Mutating a nanobody against Geomicrobium FliJ

The starting design was a nanobody that sat with all three CDRs against a helical surface of FliJ, a flagellar protein from Geomicrobium. Every structure and binding effect described here was computed, and none was measured.

Target sequence: MKGDYYDVSFSLQKLLQVKEKERDEQQKHFEVSRKQFEEAGYRLYHLLRDREQMIVGVEGYATSGTTIAALQTAQMASERMEKEILHVQGLANDARAKMNVQKDALHHATIELKKLEKLKVKQHETYRQEEKLFEQQQLDETATLLYIRQS

Starting nanobody: QVQLQESGGGLVQAGGSLRLSCTTSGLDLQEYELSWFRQAPGEEREFVGAIFWFFGFTDYADSVKGRFTISRDNAKNTFYLQMNSLKTEDTAVYYCAARRLGLGRRPSEYDYWGQGTQVTVSS

The predicted pose of the binder on its target:
């Protein structure tokens, strides 16, 4: 009985350690992917902000007039910015998808570890009840032997 | 070769004024936002204000809004930081810097930096 408990407990503890390391690694992967998504969002936000300033400036040219050279330069900058916005939108979508995959992987690793932690707790409770029963049997046997001697 | 060079730093009493200059060379300013940053001892560089060079639009950190003004001289490829109503908290090394349009305003996003000019505001 004690030997069986220690054999199973040692195997469970080893599996817990492996699963805990796996959960920790998935948490690191998720954190990296989350930061990559946040960085893509930050980059997109500032591109869109600069695009708005470009639009305001070009509208000012339409109101007050400007040279052909200034308008061509503004159009070239705007085209470059639109291409970059499309590129970063793709990066943000890809980063979001990767982050969601890593979030799911972390979730599954966490559930698996939690199940093993619950099993360990239950196994320990079972062992404690069996240990109490064994101690009571030893006390009863000693009392019986002492009673027989007196008799 | 791209160069940014600050000038105009010095010692000034609180409530006083100071004008910094940043002269640029080798840079196609139409593709850039130019900014002032400052750094007090033991602290990180802090955004002060910027100019969207092509259109001349300016923007400022809340801590300096209404006291500091950015302007430019297209002919000299130079922009300025006019600092009024100076406080002891404004004491720092001031840097000019340039970032491509589309990037943010974190220091790591600026490709070009000047060497800095010391501004000291005494009480």
């Amino acid at each position: 009985m004690k030997g069986d408990y220690y054999d199973v407990s040692f195997s469970l503890q080893k599996l817990l350690q492996v699963k805990e390391k796996e959960r920790d690694e998935q948490q690191k992967h998720f954190e990296v992917s989350r930061k990559q998504f946040e960085e893509a969002g930050y980059r997109l936000y500032h591109l869109l902000r600069d695009r708005e300033q470009m639009i305001v400036g070009v509208e000012g040219y339409a109101t007050s007039g400007t040279t052909i050279a200034a308008l061509q330069t503004a159009q070239m900058a705007s085209e470059r910015m639109e291409k970059e916005i499309l590129h970063v939108q793709g990066l943000a979508n890809d980063a979001r998808a990767k982050m969601n995959v890593q979030k799911d992987a972390l979730h599954h690793a966490t559930i698996e570890l939690k199940k093993l932690e619950k099993l360990k707790v239950k196994q320990h409770e079972t062992y404690r009840q069996e240990e109490k029963l064994f101690e009571q049997q030893q006390l009863d046997e000693t009392a019986t032997l002492l009673y027989i001697r007196q008799s | 070769q791209v160069q940014l060079q600050e000038s105009g730093g010095g010692l000034v009493q609180a409530g006083g004024s100071l004008r910094l200059s940043c002269t640029t060379s080798g840079l196609d300013l139409q593709e850039y936002e130019l900014s002032w940053f400052r750094q007090a001892p033991g602290e990180e560089r802090e955004f002060v204000g910027a100019i969207f060079w092509f259109f001349g639009f300016t923007d400022y950190a809340d801590s300096v809004k209404g006291r500091f003004t950015i302007s430019r001289d297209n002919a000299k490829n130079t922009f300025y930081l006019q600092m009024n109503s100076l406080k002891t908290e404004d004491t720092a090394v001031y840097y000019c810097a340039a970032r491509r349009l589309g990037l943010g305003r974190r220091p790591s996003e600026y490709d070009y930096w000047g060497q800095g000019t010391q501004v000291t505001v005494s009480s």

Numbering runs sequentially along each chain, without an antibody scheme. The nanobody's CDR2 laid F52, F54, F55 and F57 over a target patch spanning Q53 to Y61, plus T73 and A74. CDR3 made mostly polar contacts around target Y42 and D50, while CDR1 reached target R80. Each step was made on the current lead, initially this design, and compared with it.

The first step, F57V in CDR2, ranked lower. The phenyl ring had rested on target Q53, V56 and G57, and a short, branched valine probably could not cover that stretch. The mutant had no reliable pose, leaving its new contacts unknown.

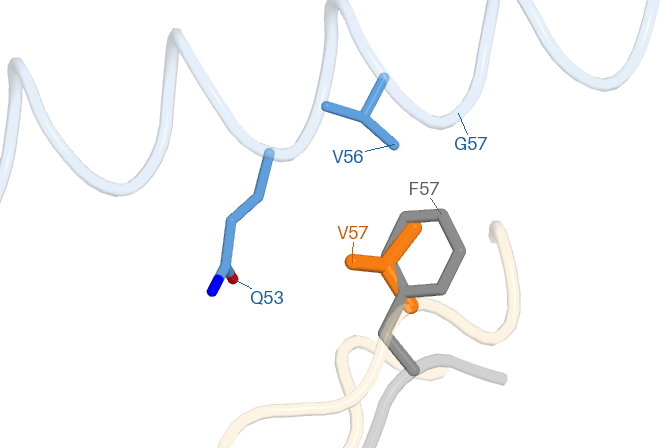
F57V beside target Q53, V56 and G57, with the old side chain gray, the new one orange and target residues blue. Only one of the repeated predictions is pictured each time, with dashes for its possible hydrogen bonds; a bond that most other predictions lack is treated as absent in the text.

Combining F54D and F57Y in CDR2 with L101Y in CDR3 scored far below the lead. F54 had lain against target T73 and A74, while L101 only grazed target D50, M54 and M81. Burying an aspartate may have been costly, but no dependable pose emerged and the three effects could not be separated.

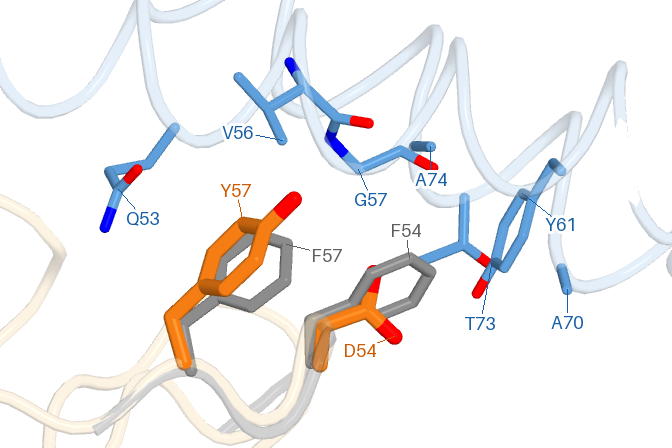
F57Y and F54D near target Q53, V56, T73 and A74.

F57V returned alongside the CDR3 mutations L101F and R105Q, and the set ranked far lower. R105 had hydrogen-bonded through the backbone to target Y42, with its charge close to target R49. Glutamine should have eased that repulsion, yet the result was worse than F57V alone, suggesting that one or both additions hurt.

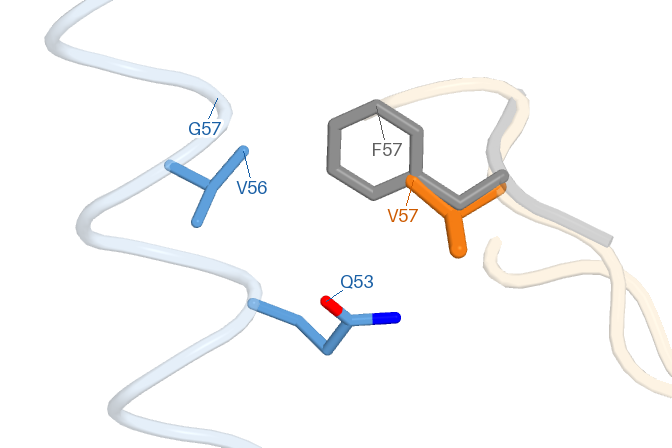
F57V with target Q53, V56 and G57.

R106D in CDR3 was far less likely to bind, by the model. The arginine had formed a salt bridge with target E39 and both leaned on and hydrogen-bonded to target Y42. Aspartate is much shorter and shares E39's charge, so it plausibly lost reach and attraction together.

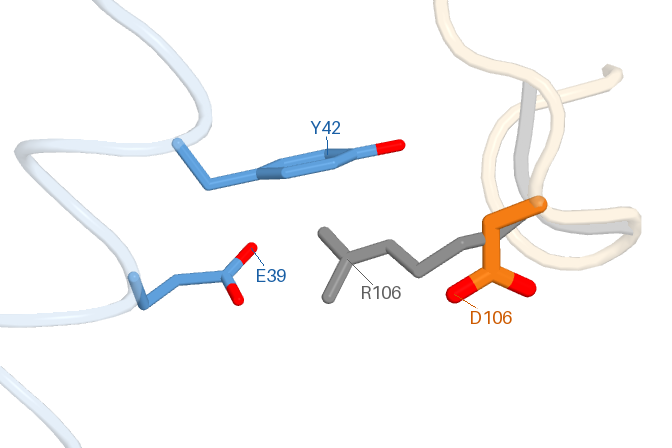
R106D beside target E39 and Y42.

Back in CDR2, F55L scored far below the lead. F55 had nestled against target M54, G57 and Y61. A glycine leaves a shallow hollow on a helix, which a flat ring may have filled better than a branched leucine could.

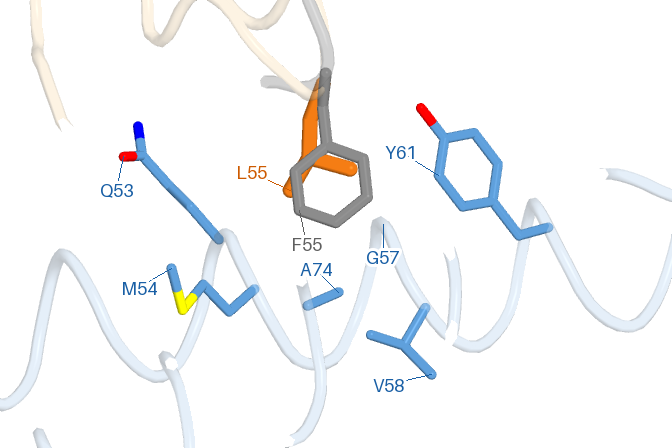
F55L among target M54, G57 and Y61.

The next step joined Q30Y in CDR1 to F57E and R105E, and ranked far lower. Q30 had only brushed target T73. Glutamate at binder position 105 might have complemented target R49, but the one at 57 replaced a ring with a charge beside target V56. With no trustworthy pose, the cause stayed unresolved.

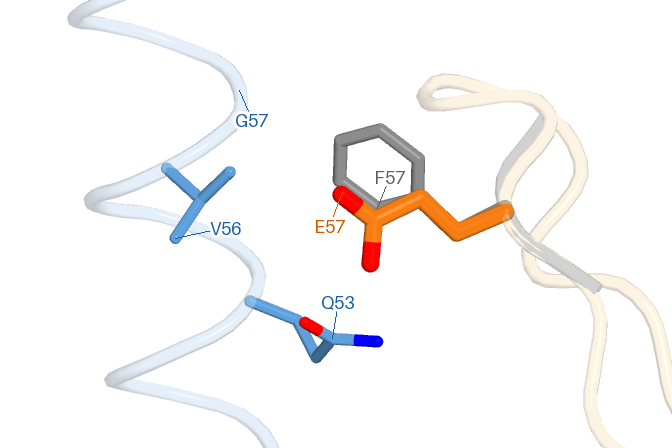
F57E next to target Q53, V56 and G57.

F54W made the nanobody less likely to bind, by the model. Tryptophan kept an aromatic ring where phenylalanine had met target T73 and A74, so its extra bulk or different shape was the likelier problem.

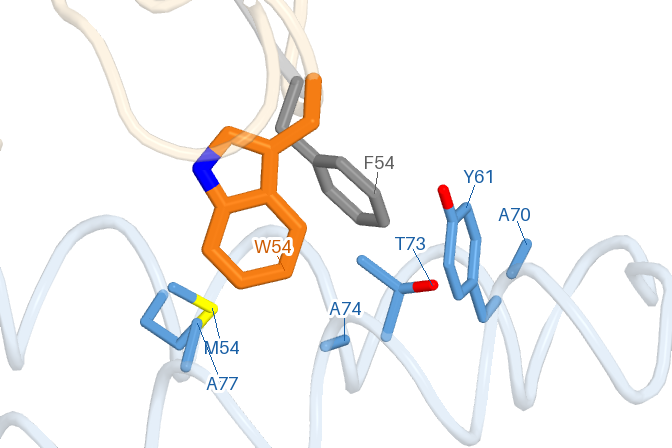
F54W near target Y61, T73 and A74.

F52I, also in CDR2, scored below the lead. The ring had lain along target Q53, and isoleucine, though still hydrophobic, presumably offered that side chain a less suitable surface.

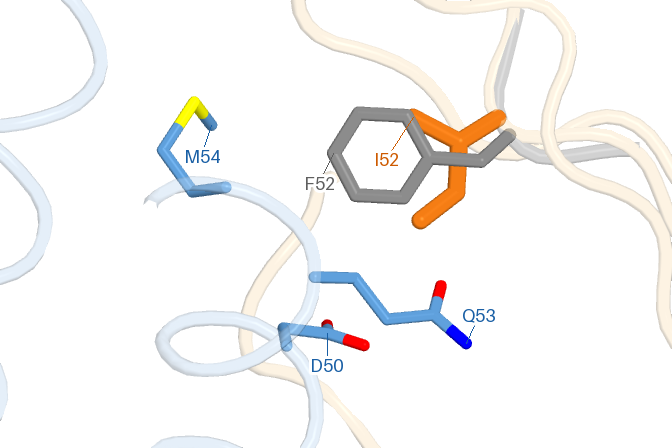
F52I with target D50, Q53 and M54.

Together, F52V, R99Y and L101Y ranked far lower. Besides removing the ring on target Q53, this step took away the CDR3 arginine that paired with target D50. Tyrosine cannot form that salt bridge, although its share of the drop was not isolated.

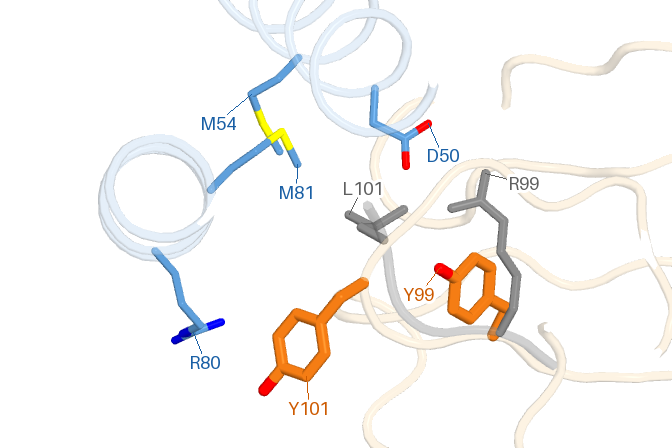
L101Y and R99Y near target D50, M54 and M81.

With F55Y, the design scored far below the lead. The only addition was a hydroxyl, which may have found neither room nor a hydrogen-bond partner among target M54, G57 and Y61.

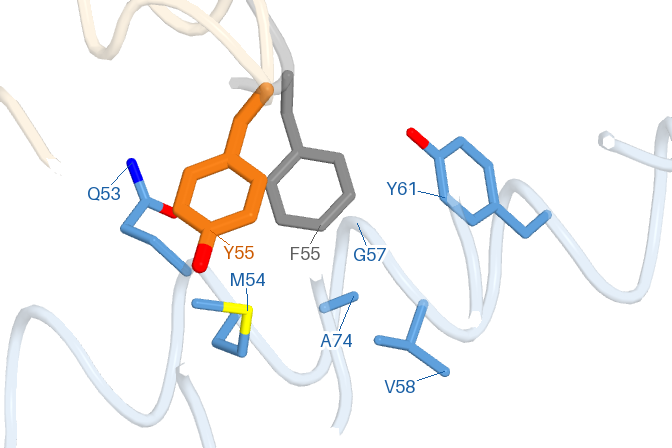
F55Y among target M54, G57, V58 and Y61.

At the same position, F55E ranked lower than the lead. A carboxylate seemed a poor match for that largely nonpolar patch, but the contacts did not explain why it cost less than leucine or tyrosine.

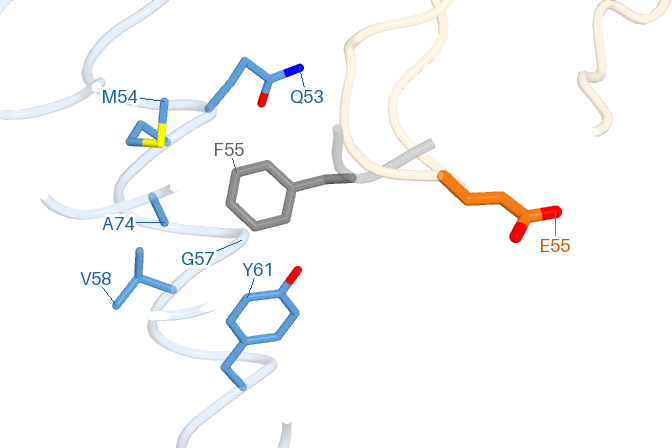
F55E beside target M54, G57 and Y61.

By the model, G102K in CDR3 was far less likely to bind. The glycine's backbone had hydrogen-bonded to target D50. Lysine might have been attracted to that acid, but adding a side chain probably crowded the approach or changed the loop's shape.

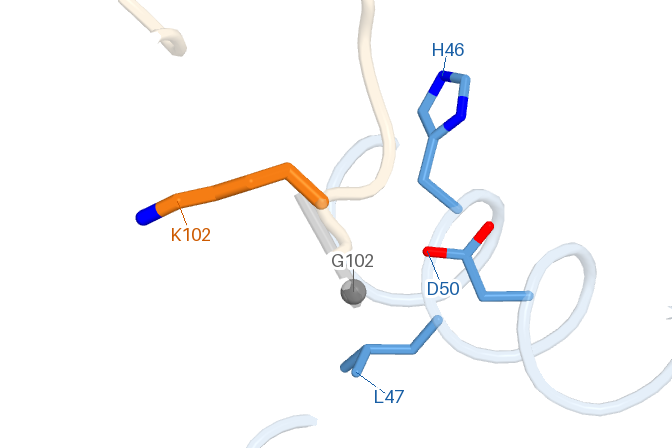
G102K near target H46, L47 and D50.

Next door, L101P ranked far lower. The leucine had made only light contact with target D50, M54 and M81, so a backbone effect was plausible: proline restricts the chain and could have pulled binder G102 out of position.

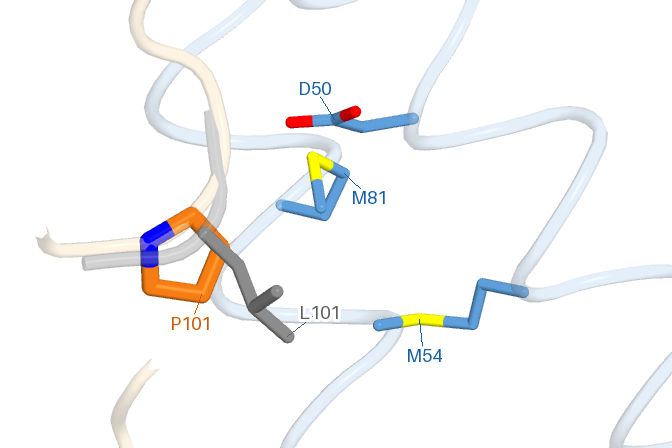
L101P with target D50, M54 and M81.

The CDR3 trio L101W, G104P and R106Y scored far below the lead. G104 had skimmed target Y42 and H46. The set added bulk, stiffened the loop and removed the charge paired with target E39, and any of these could have mattered.

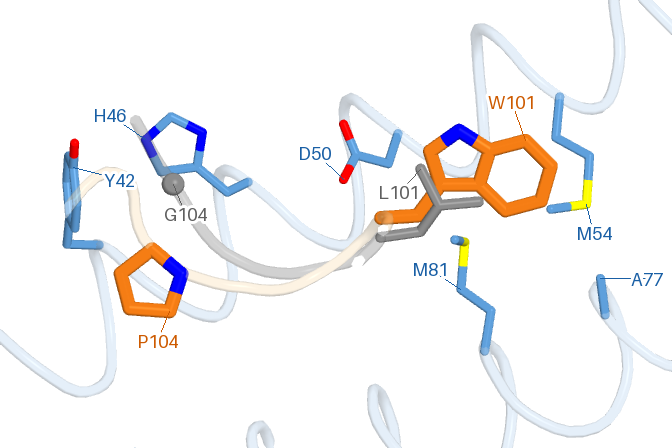
L101W and G104P near target Y42, H46, M54 and M81.

E31Q in CDR1, with L101Y and E109L in CDR3, ranked far lower. E31 had formed a salt bridge with target R80, and E109 had rested against target Y42 and hydrogen-bonded to it. Glutamine lacks the charge and leucine the polar group for those bonds. Like all the preceding mutants, this one could not be placed with confidence, so the explanation rested on the old contacts.

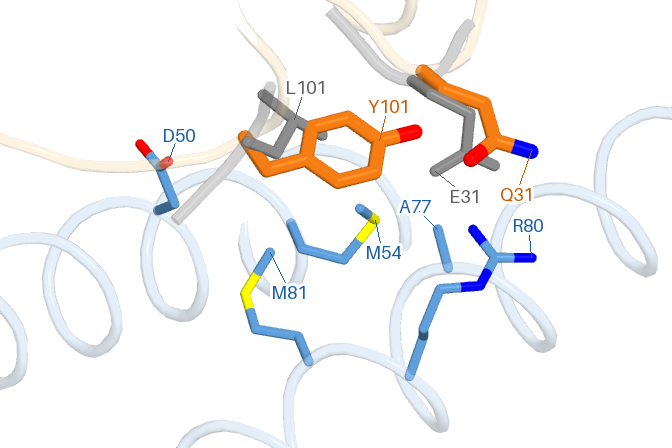
L101Y and E31Q near target D50, M54, R80 and M81.

E31A, F54L and L103A, one in each CDR, scored far above the starting design and became the current lead. Where F54 had met target T73 and A74, L54 sat against M54 and A74 and made a backbone hydrogen bond to target Y61. A31 gave up the salt bridge with target R80, and A103, like the leucine before it, only grazed target H46 and D50.

Elsewhere, two like-charge pairings disappeared, binder E33 with target D50 and binder R100 with target R80, as did the salt bridge from binder D59 to target R49. A smaller hydrophobic residue at 54 may have let CDR2 settle better, consistent with the tryptophan and aspartate results, but none of the three mutations was tested alone.

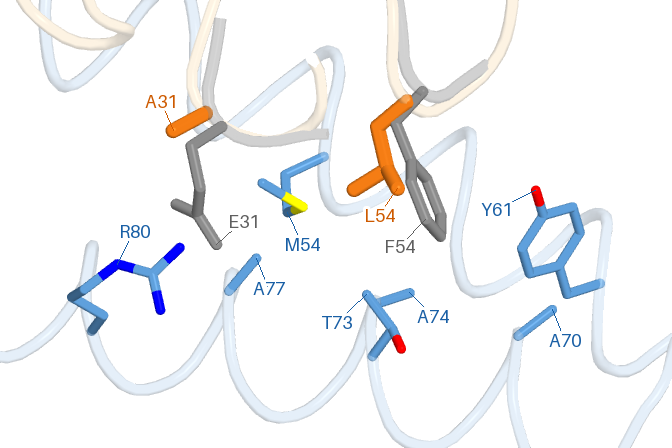
F54L and E31A with target M54, Y61, A74 and R80.

On that background, Q30T in CDR1 ranked higher and was carried forward. In the preceding lead, the glutamine had settled against target T73, whereas threonine hydrogen-bonded to target R80. Its short, polar side chain apparently suited that arginine, and the gain came even though binder R106 lost its salt bridge with target E39.

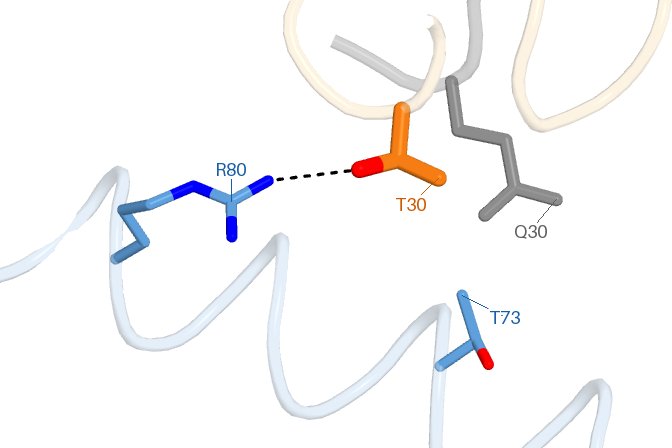
Q30T beside target T73 and R80.

The reversion A31E, with R100Y and G104I in CDR3, scored below the current lead and was dropped. E31 regained its salt bridge with target R80. Binder R100 had again been close to that arginine, and tyrosine removed the repulsion while hardly touching it. I104 pressed against target Y42, R43 and H46, where glycine had made little contact. Meanwhile, binder R106 recovered target E39 but lost its hold on Y42, and binder L101 lost the packing it had acquired against target D50. Those losses may have outweighed the gains, though no single mutation could be blamed.

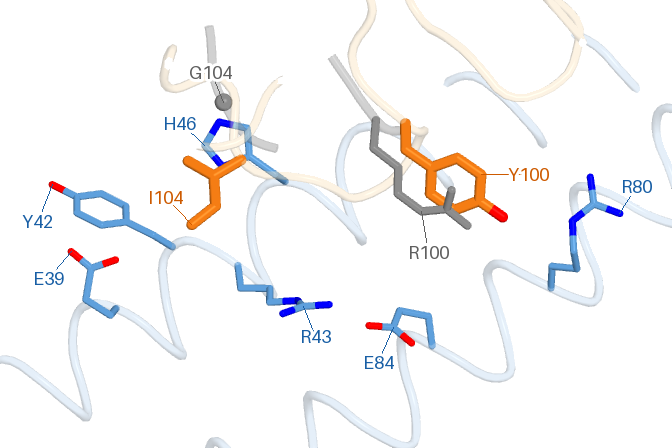
G104I and R100Y near target Y42, R43, H46 and R80.

The best design overall carried Q30T, E31A, F54L and L103A. It ranked far higher than the start, with moderate confidence in its predicted interface.

Final nanobody: QVQLQESGGGLVQAGGSLRLSCTTSGLDLTAYELSWFRQAPGEEREFVGAIFWLFGFTDYADSVKGRFTISRDNAKNTFYLQMNSLKTEDTAVYYCAARRLGAGRRPSEYDYWGQGTQVTVSS

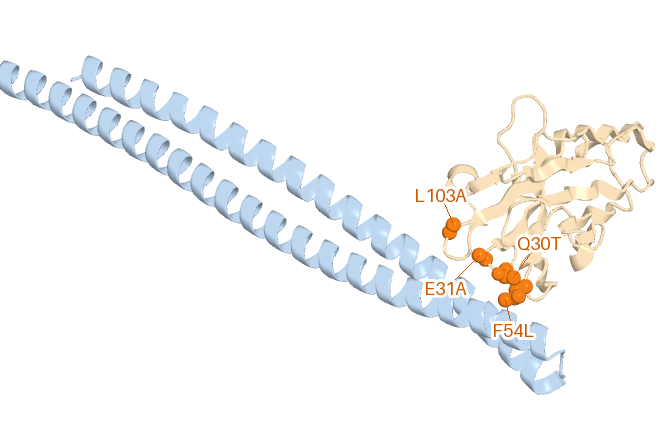
The final complex, with the target pale blue, the binder pale orange and side chains that differ from the start as orange spheres.

For this target, the predictions favored a hydrophobic CDR2 over the Q53 to Y61 patch and A74. That meant phenylalanine at binder positions 52, 57 and especially 55, and leucine at 54, at least when accompanied by alanines at 31 and 103. Polar partners flanked this core: binder D28 and T30 engaged target R80, binder R99 and the G102 backbone held target D50, and binder R106 and E109 gripped target Y42. Binder L101 lay against target D50 and M81.

The predictions disfavored replacing those three phenylalanines, enlarging binder position 54, putting proline at 101 or lysine at 102, and reversing the charge at 106. They also appeared to favor preserving the contacts around target Y42 and D50 over adding salt bridges at the edges.